# Fitting a two-helix minibinder to a Dendrobium nobile DUF4219 protein

The starting design is a 75-residue minibinder, two helices joined by a loop. It lies across a helical surface of its target, a DUF4219 domain-containing protein from Dendrobium nobile.

Target sequence: MASSMNLQVPHLTKENYENWSLQMKALFGSQDIWEIVEKGYVEHQEEAVLSTTQRELLKESRKKDKKTLFFIYQALDEANFEKVASASTSKQAWEILQVAYKGIDKIKNIQIQTLRAEFGALQMKEAENMEDYFTRVLTIVNQLRR

Starting binder: SFEEEMEELRREFQELQEEAREQLEELEEYVEENPNGDDEVIEEFIEDIRELFKKQKEVAREYAEVQAAKEAAEQ

Here is the predicted structure of the unmutated complex.
Amino acid sequence: MASSMNLQVPHLTKENYENWSLQMKALFGSQDIWEIVEKGYVEHQEEAVLSTTQRELLKESRKKDKKTLFFIYQALDEANFEKVASASTSKQAWEILQVAYKGIDKIKNIQIQTLRAEFGALQMKEAENMEDYFTRVLTIVNQLRR
Amino acid sequence: SFEEEMEELRREFQELQEEAREQLEELEEYVEENPNGDDEVIEEFIEDIRELFKKQKEVAREYAEVQAAKEAAEQ
Repeated sequence: MASSMNLQVPHLTKENYENWSLQMKALFGSQDIWEIVEKGYVEHQEEAVLSTTQRELLKESRKKDKKTLFFIYQALDEANFEKVASASTSKQAWEILQVAYKGIDKIKNIQIQTLRAEFGALQMKEAENMEDYFTRVLTIVNQLRR
Repeated sequence: SFEEEMEELRREFQELQEEAREQLEELEEYVEENPNGDDEVIEEFIEDIRELFKKQKEVAREYAEVQAAKEAAEQ
């Protein structure tokens, strides 16, 4: 218990999600709490019907979940905290952040892919003379105007 | 002369194309080496490359104008 209170948690920024997520997974693994993030746990509304063993497992799951939420919250600025404020479990909080940051990366990759395609369209071909080349380029330019 | 002007535009276009190739390769390398790269750096690369493409298209349009003037004068 005391060791987790002195751990330095990496701060999540727009630039470091991938690296941050790897460091957080390593932290969760070292604290034996990664499974609660990955798989979640099953809540029980009526604990009286559970065996003593089942109640202890549920108690441990809840404890791990709260510990994990504490680590996640410590990594976040106010804007990111607001994104996860609706989450009731660490699994939910983790998934909200994953969607938010992986979606941004996909948009950037699409933009770069589009630039590569446009560059290829404007490139002079090996067998192409200059007159044919500029005629083709002008066709591309006129189509984009429309 | 028309031929001299057209040759200068061809050269300008090729220079812009080479610069765009270099910038695009640098952007692609940056993203590959920095999976959590700075969004502002990436956006600046994208904007610079788009500006180079815009200049290439302007040069191509100017080439067509000079070519049309040359053909009109050759009647």

The binder's Leu24 and Phe53 rest against target Leu115 and Phe119, while its Phe13, Ala60 and Tyr63 gather around target Phe134. Salt bridges link binder Glu28, Glu43 and Lys57 to target Arg116, Lys108 and Glu118, respectively. Residues numbered above 75 always belong to the target, and lower ones to the binder unless stated.

Each trial mutates the running best and is compared with it. All structures and outcomes here are computed predictions about the interface, not measurements.

## The helical faces and connecting loop

Problem 1: What happens with Q14M+L24E+A60W, spread over both helices?

Solution: The design ranks far lower, and no reliable binding arrangement emerges. Leu24 had covered target Leu115, Arg116 and Phe119, and Ala60 sat against Phe134 and Val137, while Gln14 only grazed Met130. Burying a charge or crowding in a tryptophan could each be responsible.

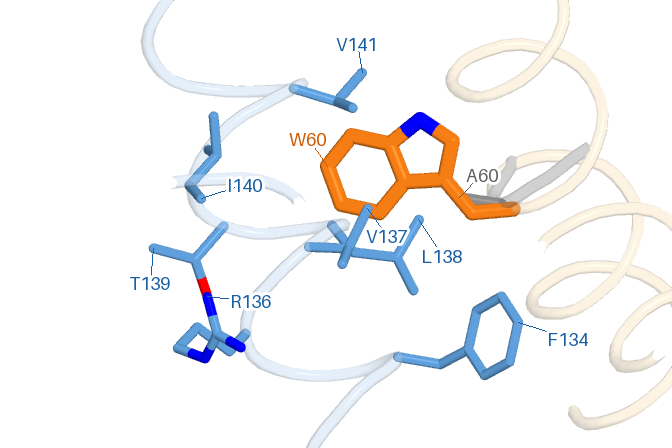
A60W laid onto the earlier pose near target Phe134, Val137 and Leu138, with the old side chain gray, the new one orange and target residues blue. Dashes in these pictures mark polar contacts in a single prediction; only those that persist from model to model count as bonds in the text.

Problem 2: How does L24F+D38G+D39E fare, in helix 1 and around the loop?

Solution: The modelled interface deteriorates. Phe24 keeps leucine's partners, Gly38 removes a negative charge near target Glu15, and Glu39 makes only glancing contacts. The ring may fit less well, or glycine may loosen the loop, but the contacts don't settle it.

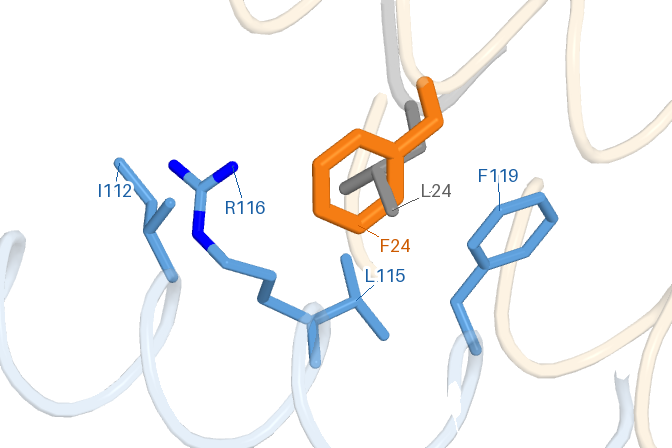
L24F beside target Leu115, Arg116 and Phe119.

Problem 3: What about E28F+G37N+E43Y, in the loop and on either side?

Solution: The predicted effect is strongly negative, and the binder's placement becomes uncertain. Aromatic rings replace the glutamates that paired with target Arg116 and Lys108, and the loop loses a flexible glycine. No single mutation can be blamed.

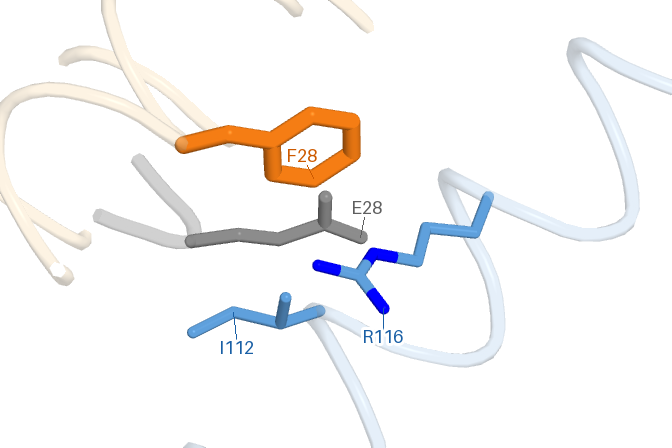
E28F near target Ile112 and Arg116.

## Around target Phe134, Phe119 and Ile112

Problem 4: What does A64L do, toward the end of helix 2?

Solution: The modelled interface improves greatly, and this becomes the running best. Ala64 touched target Leu138; Leu64 lies against Glu131 and Phe134. The binder shifts, giving up the salt bridge from Lys57 to Glu118. Better hydrophobic coverage of Phe134 plausibly outweighs that loss.

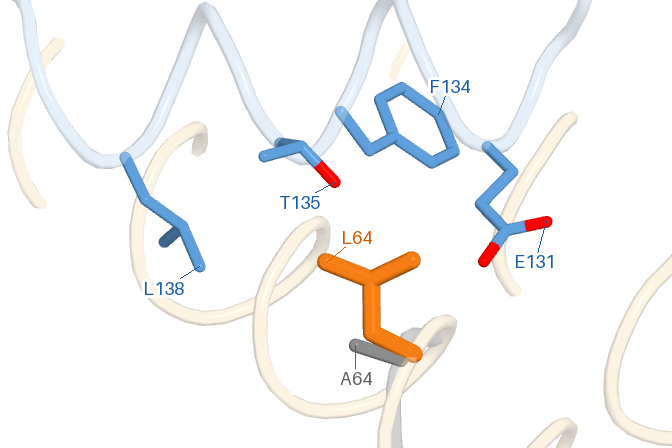
A64L near target Glu131, Phe134 and Leu138, with the old binder laid onto the new pose.

Problem 5: How does helix 1 take R21M?

Solution: The ranking holds level, so Arg21 stays. Both side chains lean on target Phe119, suggesting that arginine's long stalk serves here more than its charge.

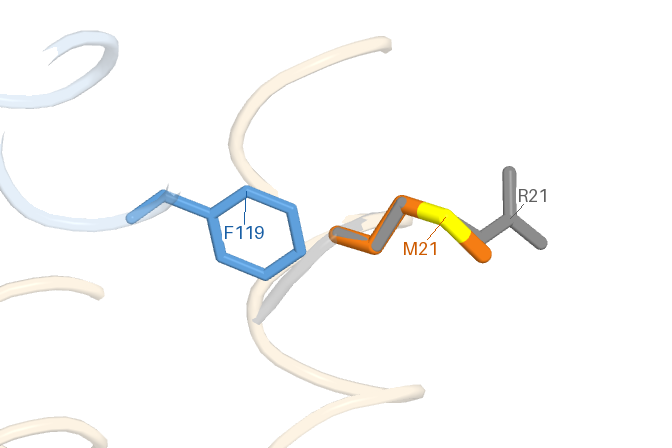
R21M beside target Phe119, overlaid in the new pose.

Problem 6: What follows from L64N in helix 2?

Solution: This is expected to hurt badly. Asn64 contacts target Leu138 instead of Glu131 and Phe134. Gln17 also loses its hydrogen bond to Tyr133, and Tyr63 leaves Met130. A short polar amide seems a poor cover for Phe134.

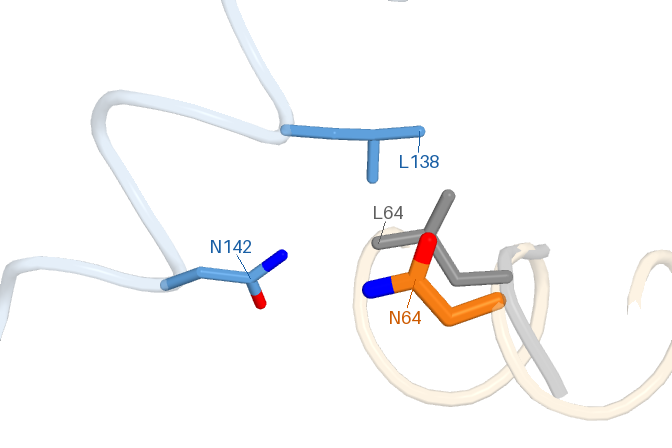
L64N near target Leu138 and Asn142, overlaid in the new pose.

Problem 7: Where does V31Y, late in helix 1, leave the design?

Solution: It ranks about the same and is not kept. Valine only brushed target Ile112, whereas tyrosine reaches Lys108, Asn109 and Ile112. More contact does not automatically make a better design.

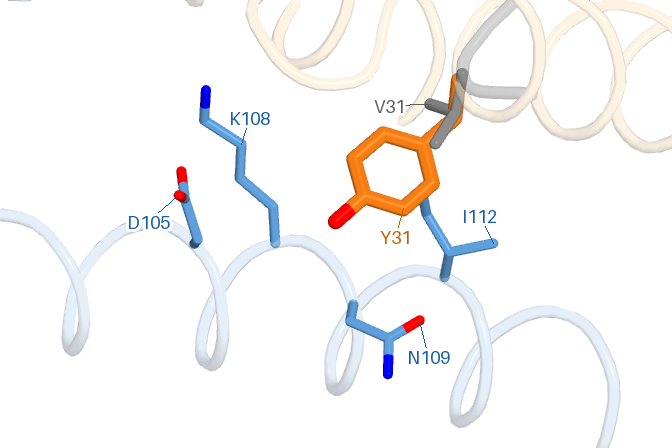
V31Y near target Lys108, Asn109 and Ile112, overlaid in the new pose.

Problem 8: What comes of F53Y+A60M+L64T along helix 2?

Solution: The modelled interface deteriorates sharply. Tyr53 adds a hydrogen bond to the backbone of target Leu115, and Met60 extends to Leu138, but Thr64 abandons Glu131 and Phe134. Given L64N, losing the leucine is a reasonable suspect, though it is not isolated here.

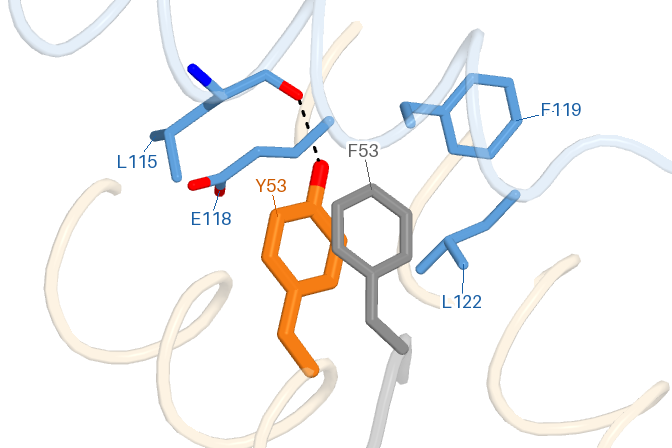
F53Y among target Leu115, Glu118, Phe119 and Leu122.

Problem 9: What is the effect of F13I in helix 1?

Solution: The variant ranks lower. Phe13 met target Tyr133, Phe134 and Val137; Ile13 keeps Tyr133 but turns to Met124 and Met130. The binder shifts, and Leu27 and Ala60 lose contact with Ile112 and Val137, respectively. The broad ring probably helps seat both helices.

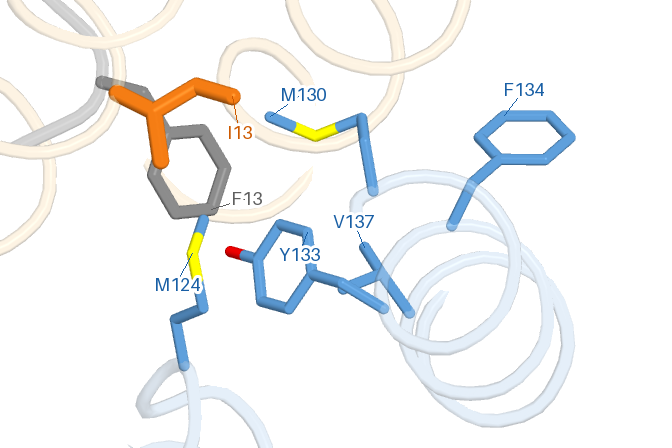
F13I among target Met124, Met130, Tyr133, Phe134 and Val137.

## Along target Met130 to Val141

Problem 10: Does Q67N, near the binder's C-terminus, change anything?

Solution: The predicted effect is neutral, and Gln67 remains. Glutamine rests against target Glu131, while the shorter asparagine hydrogen-bonds to it, apparently an even trade.

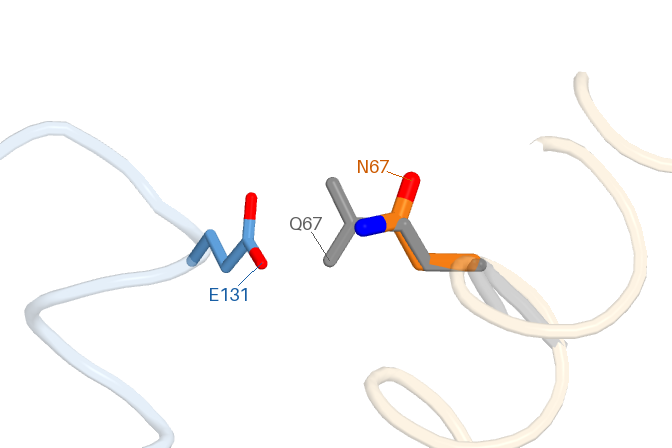
Q67N beside target Glu131, overlaid in the new pose.

Problem 11: How does K57G play out in the middle of helix 2?

Solution: It ranks higher and joins A64L in the running best. Lysine lay against target Leu138 and Val141, which glycine scarcely reaches. Elsewhere, Arg50 gains contact with Leu115 and a salt bridge to Glu118. Glycine usually destabilizes helices, but removing a long, charged side chain from this hydrophobic patch may let the binder settle better.

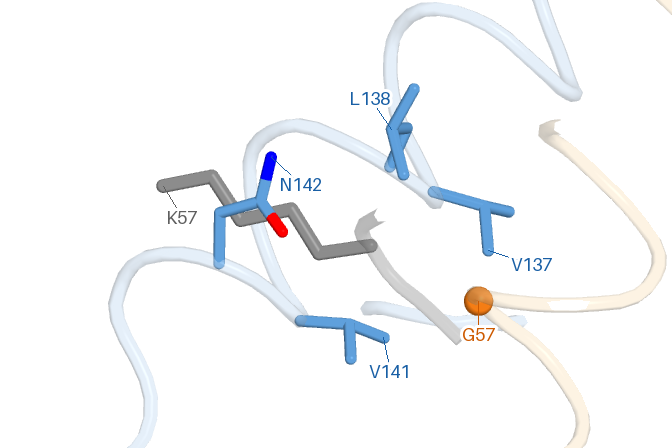
K57G near target Val137, Leu138 and Val141.

Problem 12: And R10G, early in helix 1?

Solution: The ranking hardly moves, so Arg10 stays. Its contact with target Met130 disappears with glycine, which suggests that it contributes little.

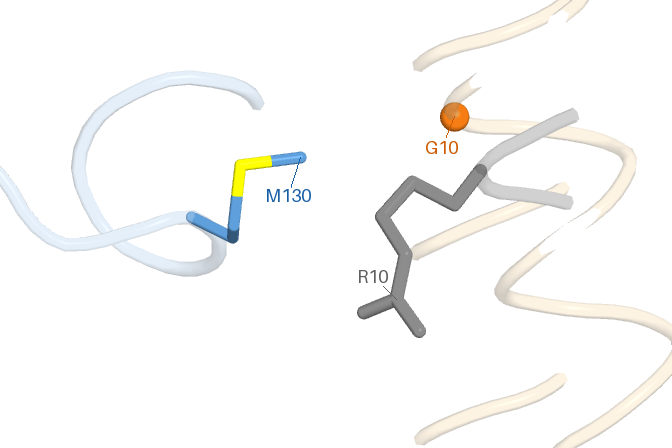
R10G beside target Met130.

## Around target Lys108, Leu115 and Arg145

Problem 13: What does I49V do in helix 2?

Solution: The design ranks much as before, and Ile49 is retained. The smaller valine still reaches target Leu115. Arg50 loses its salt bridge to Glu118 at no evident cost, so that bridge alone is unlikely to explain the gain from K57G.

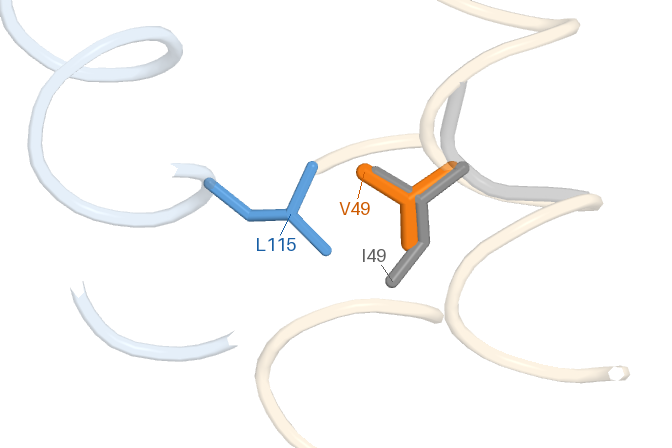
I49V beside target Leu115, overlaid in the new pose.

Problem 14: How about E43N, early in helix 2?

Solution: It is expected neither to help nor to hurt, and is not carried forward. In this pose Glu43 only skims target Gln111. Asn43 hydrogen-bonds to Lys108, but competition from water may limit that bond's value.

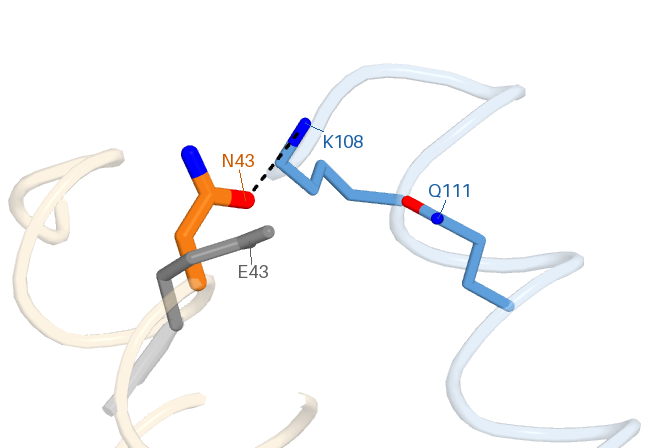
E43N near target Lys108 and Gln111.

Problem 15: What results from F53Y+K54F+E58D, midway along helix 2?

Solution: The predicted effect is positive, and all three mutations enter the running best. Tyr53 keeps phenylalanine's contacts and adds hydrogen bonds to the backbone of target Leu115 and Phe119. Where Lys54 merely grazed Val141, Phe54 lies against Leu144 and Arg145 and makes a backbone hydrogen bond to the latter. Asp58 forms a salt bridge with Arg145, whereas Glu58 had no steady partner.

Together these gains appear to outweigh Arg50's lost contacts and Arg61's approach to the like-charged Arg145. The credit belongs to the set, especially as F53Y also appeared in trial 8.

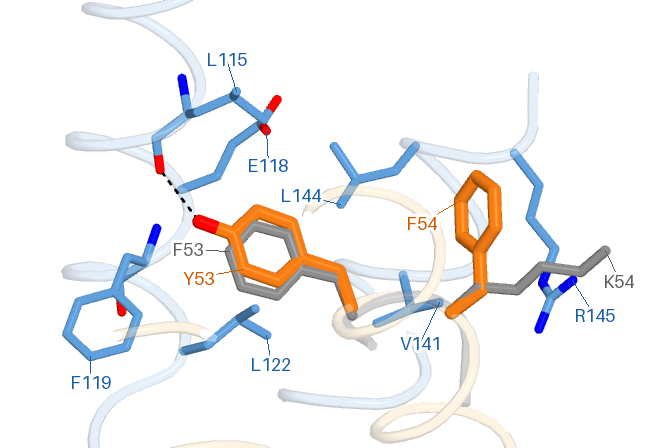
F53Y+K54F among target Leu115, Phe119, Leu144 and Arg145.

Problem 16: How does A20Q fare in the middle of helix 1?

Solution: The modelled interface deteriorates. Gln20 touches target Phe119 as alanine did, but Tyr53 loses its contact with that ring and both hydrogen bonds to the target backbone. The larger side chain seems to crowd its neighbor on the other helix.

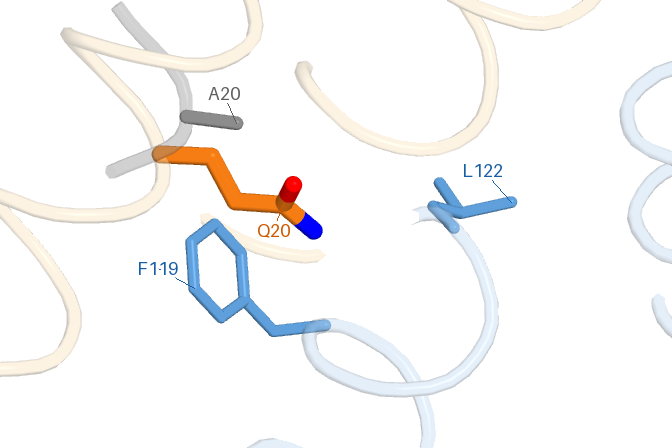
A20Q near target Phe119 and Leu122.

## The two ends of the interface

Problem 17: What does L64M bring to helix 2?

Solution: There is no clear change, and Leu64 stays. Methionine covers the same target residues, Glu131 and Phe134. With alanine and asparagine both far behind leucine, this points to a preference for a sizable hydrophobic side chain.

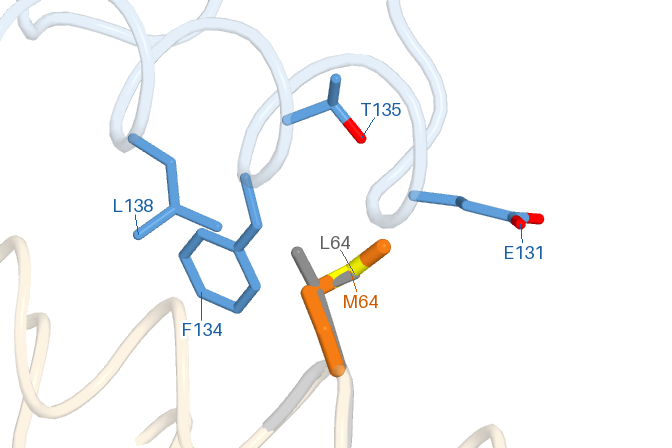
L64M near target Glu131 and Phe134, overlaid in the new pose.

Problem 18: What happens with N34P+I46F+Q56E, in the loop and helix 2?

Solution: The combination is expected to hurt. Pro34 finds a new partner in target Tyr101, and Phe46 adds Lys108 and Ile112 to isoleucine's Gln111 and Leu115. Glu56, like glutamine, only brushes Leu122 and Val137. A charge near those hydrophobic residues could be costly, but the contacts offer no clear explanation.

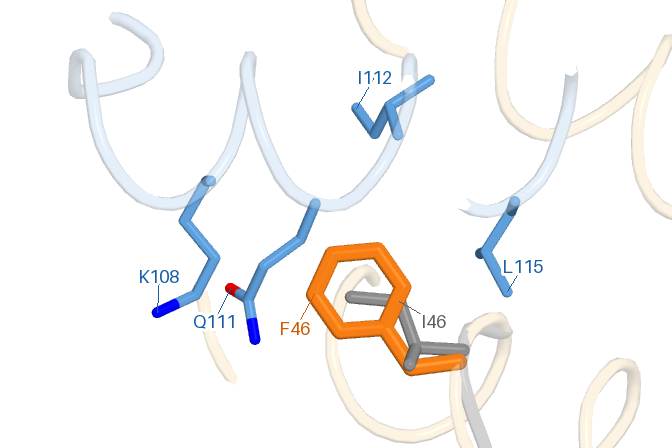
I46F among target Lys108, Gln111, Ile112 and Leu115, overlaid in the new pose.

Problem 19: How does helix 1 respond to E28V?

Solution: The predicted effect is negligible, and Glu28 is kept. Valine rests against target Arg116 in place of the salt bridge, so that charge pair looks dispensable, and its loss alone probably doesn't explain trial 3.

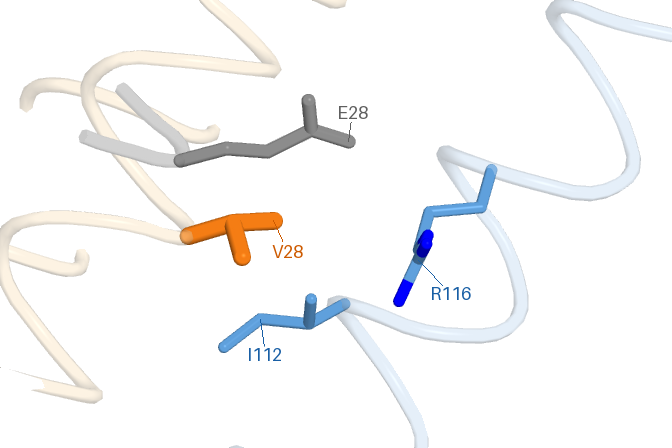
E28V near target Ile112 and Arg116.

## The whole interface

The overall best design carries F53Y+K54F+K57G+E58D+A64L. It ranks far higher than the start, and its interface is predicted with confidence.

Final binder: SFEEEMEELRREFQELQEEAREQLEELEEYVEENPNGDDEVIEEFIEDIRELYFKQGDVAREYLEVQAAKEAAEQ

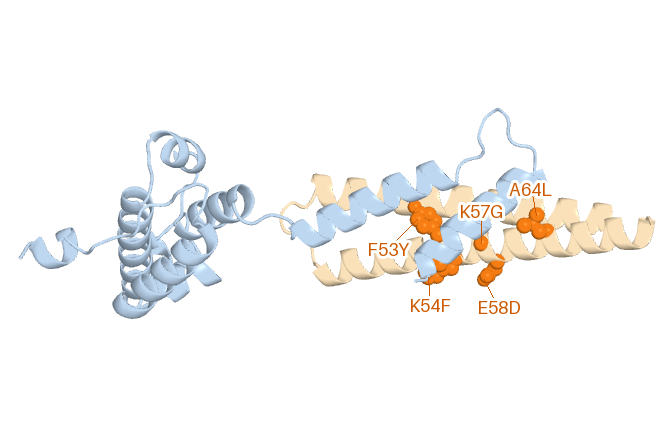
The final complex, with the target pale blue, the binder pale orange and side chains that differ from the start as orange spheres.

The predictions favor a binder that covers two hydrophobic patches. Around target Phe134, they prefer phenylalanine to isoleucine at binder position 13, and leucine or methionine at 64, the site of the largest gain. Around target Leu115 and Phe119, the best design uses Leu24 and an aromatic residue at 53, with a small Ala20 leaving room. Toward target Val141 and Arg145, the predictions favor glycine over lysine at 57, and Tyr53, Phe54 and Asp58 as a group that combines ring contacts, hydrogen bonds and a complementary charge.

Binder positions 10, 21, 28, 31, 43, 49 and 67 tolerate the single mutations tried, without benefiting. The changes to avoid are a small or polar residue at 64, loss of the ring at 13 and extra bulk at 20. Charge at 24 and large rings at 24, 46 or 60 also deserve caution, although they rank lower only in trials that changed other positions too.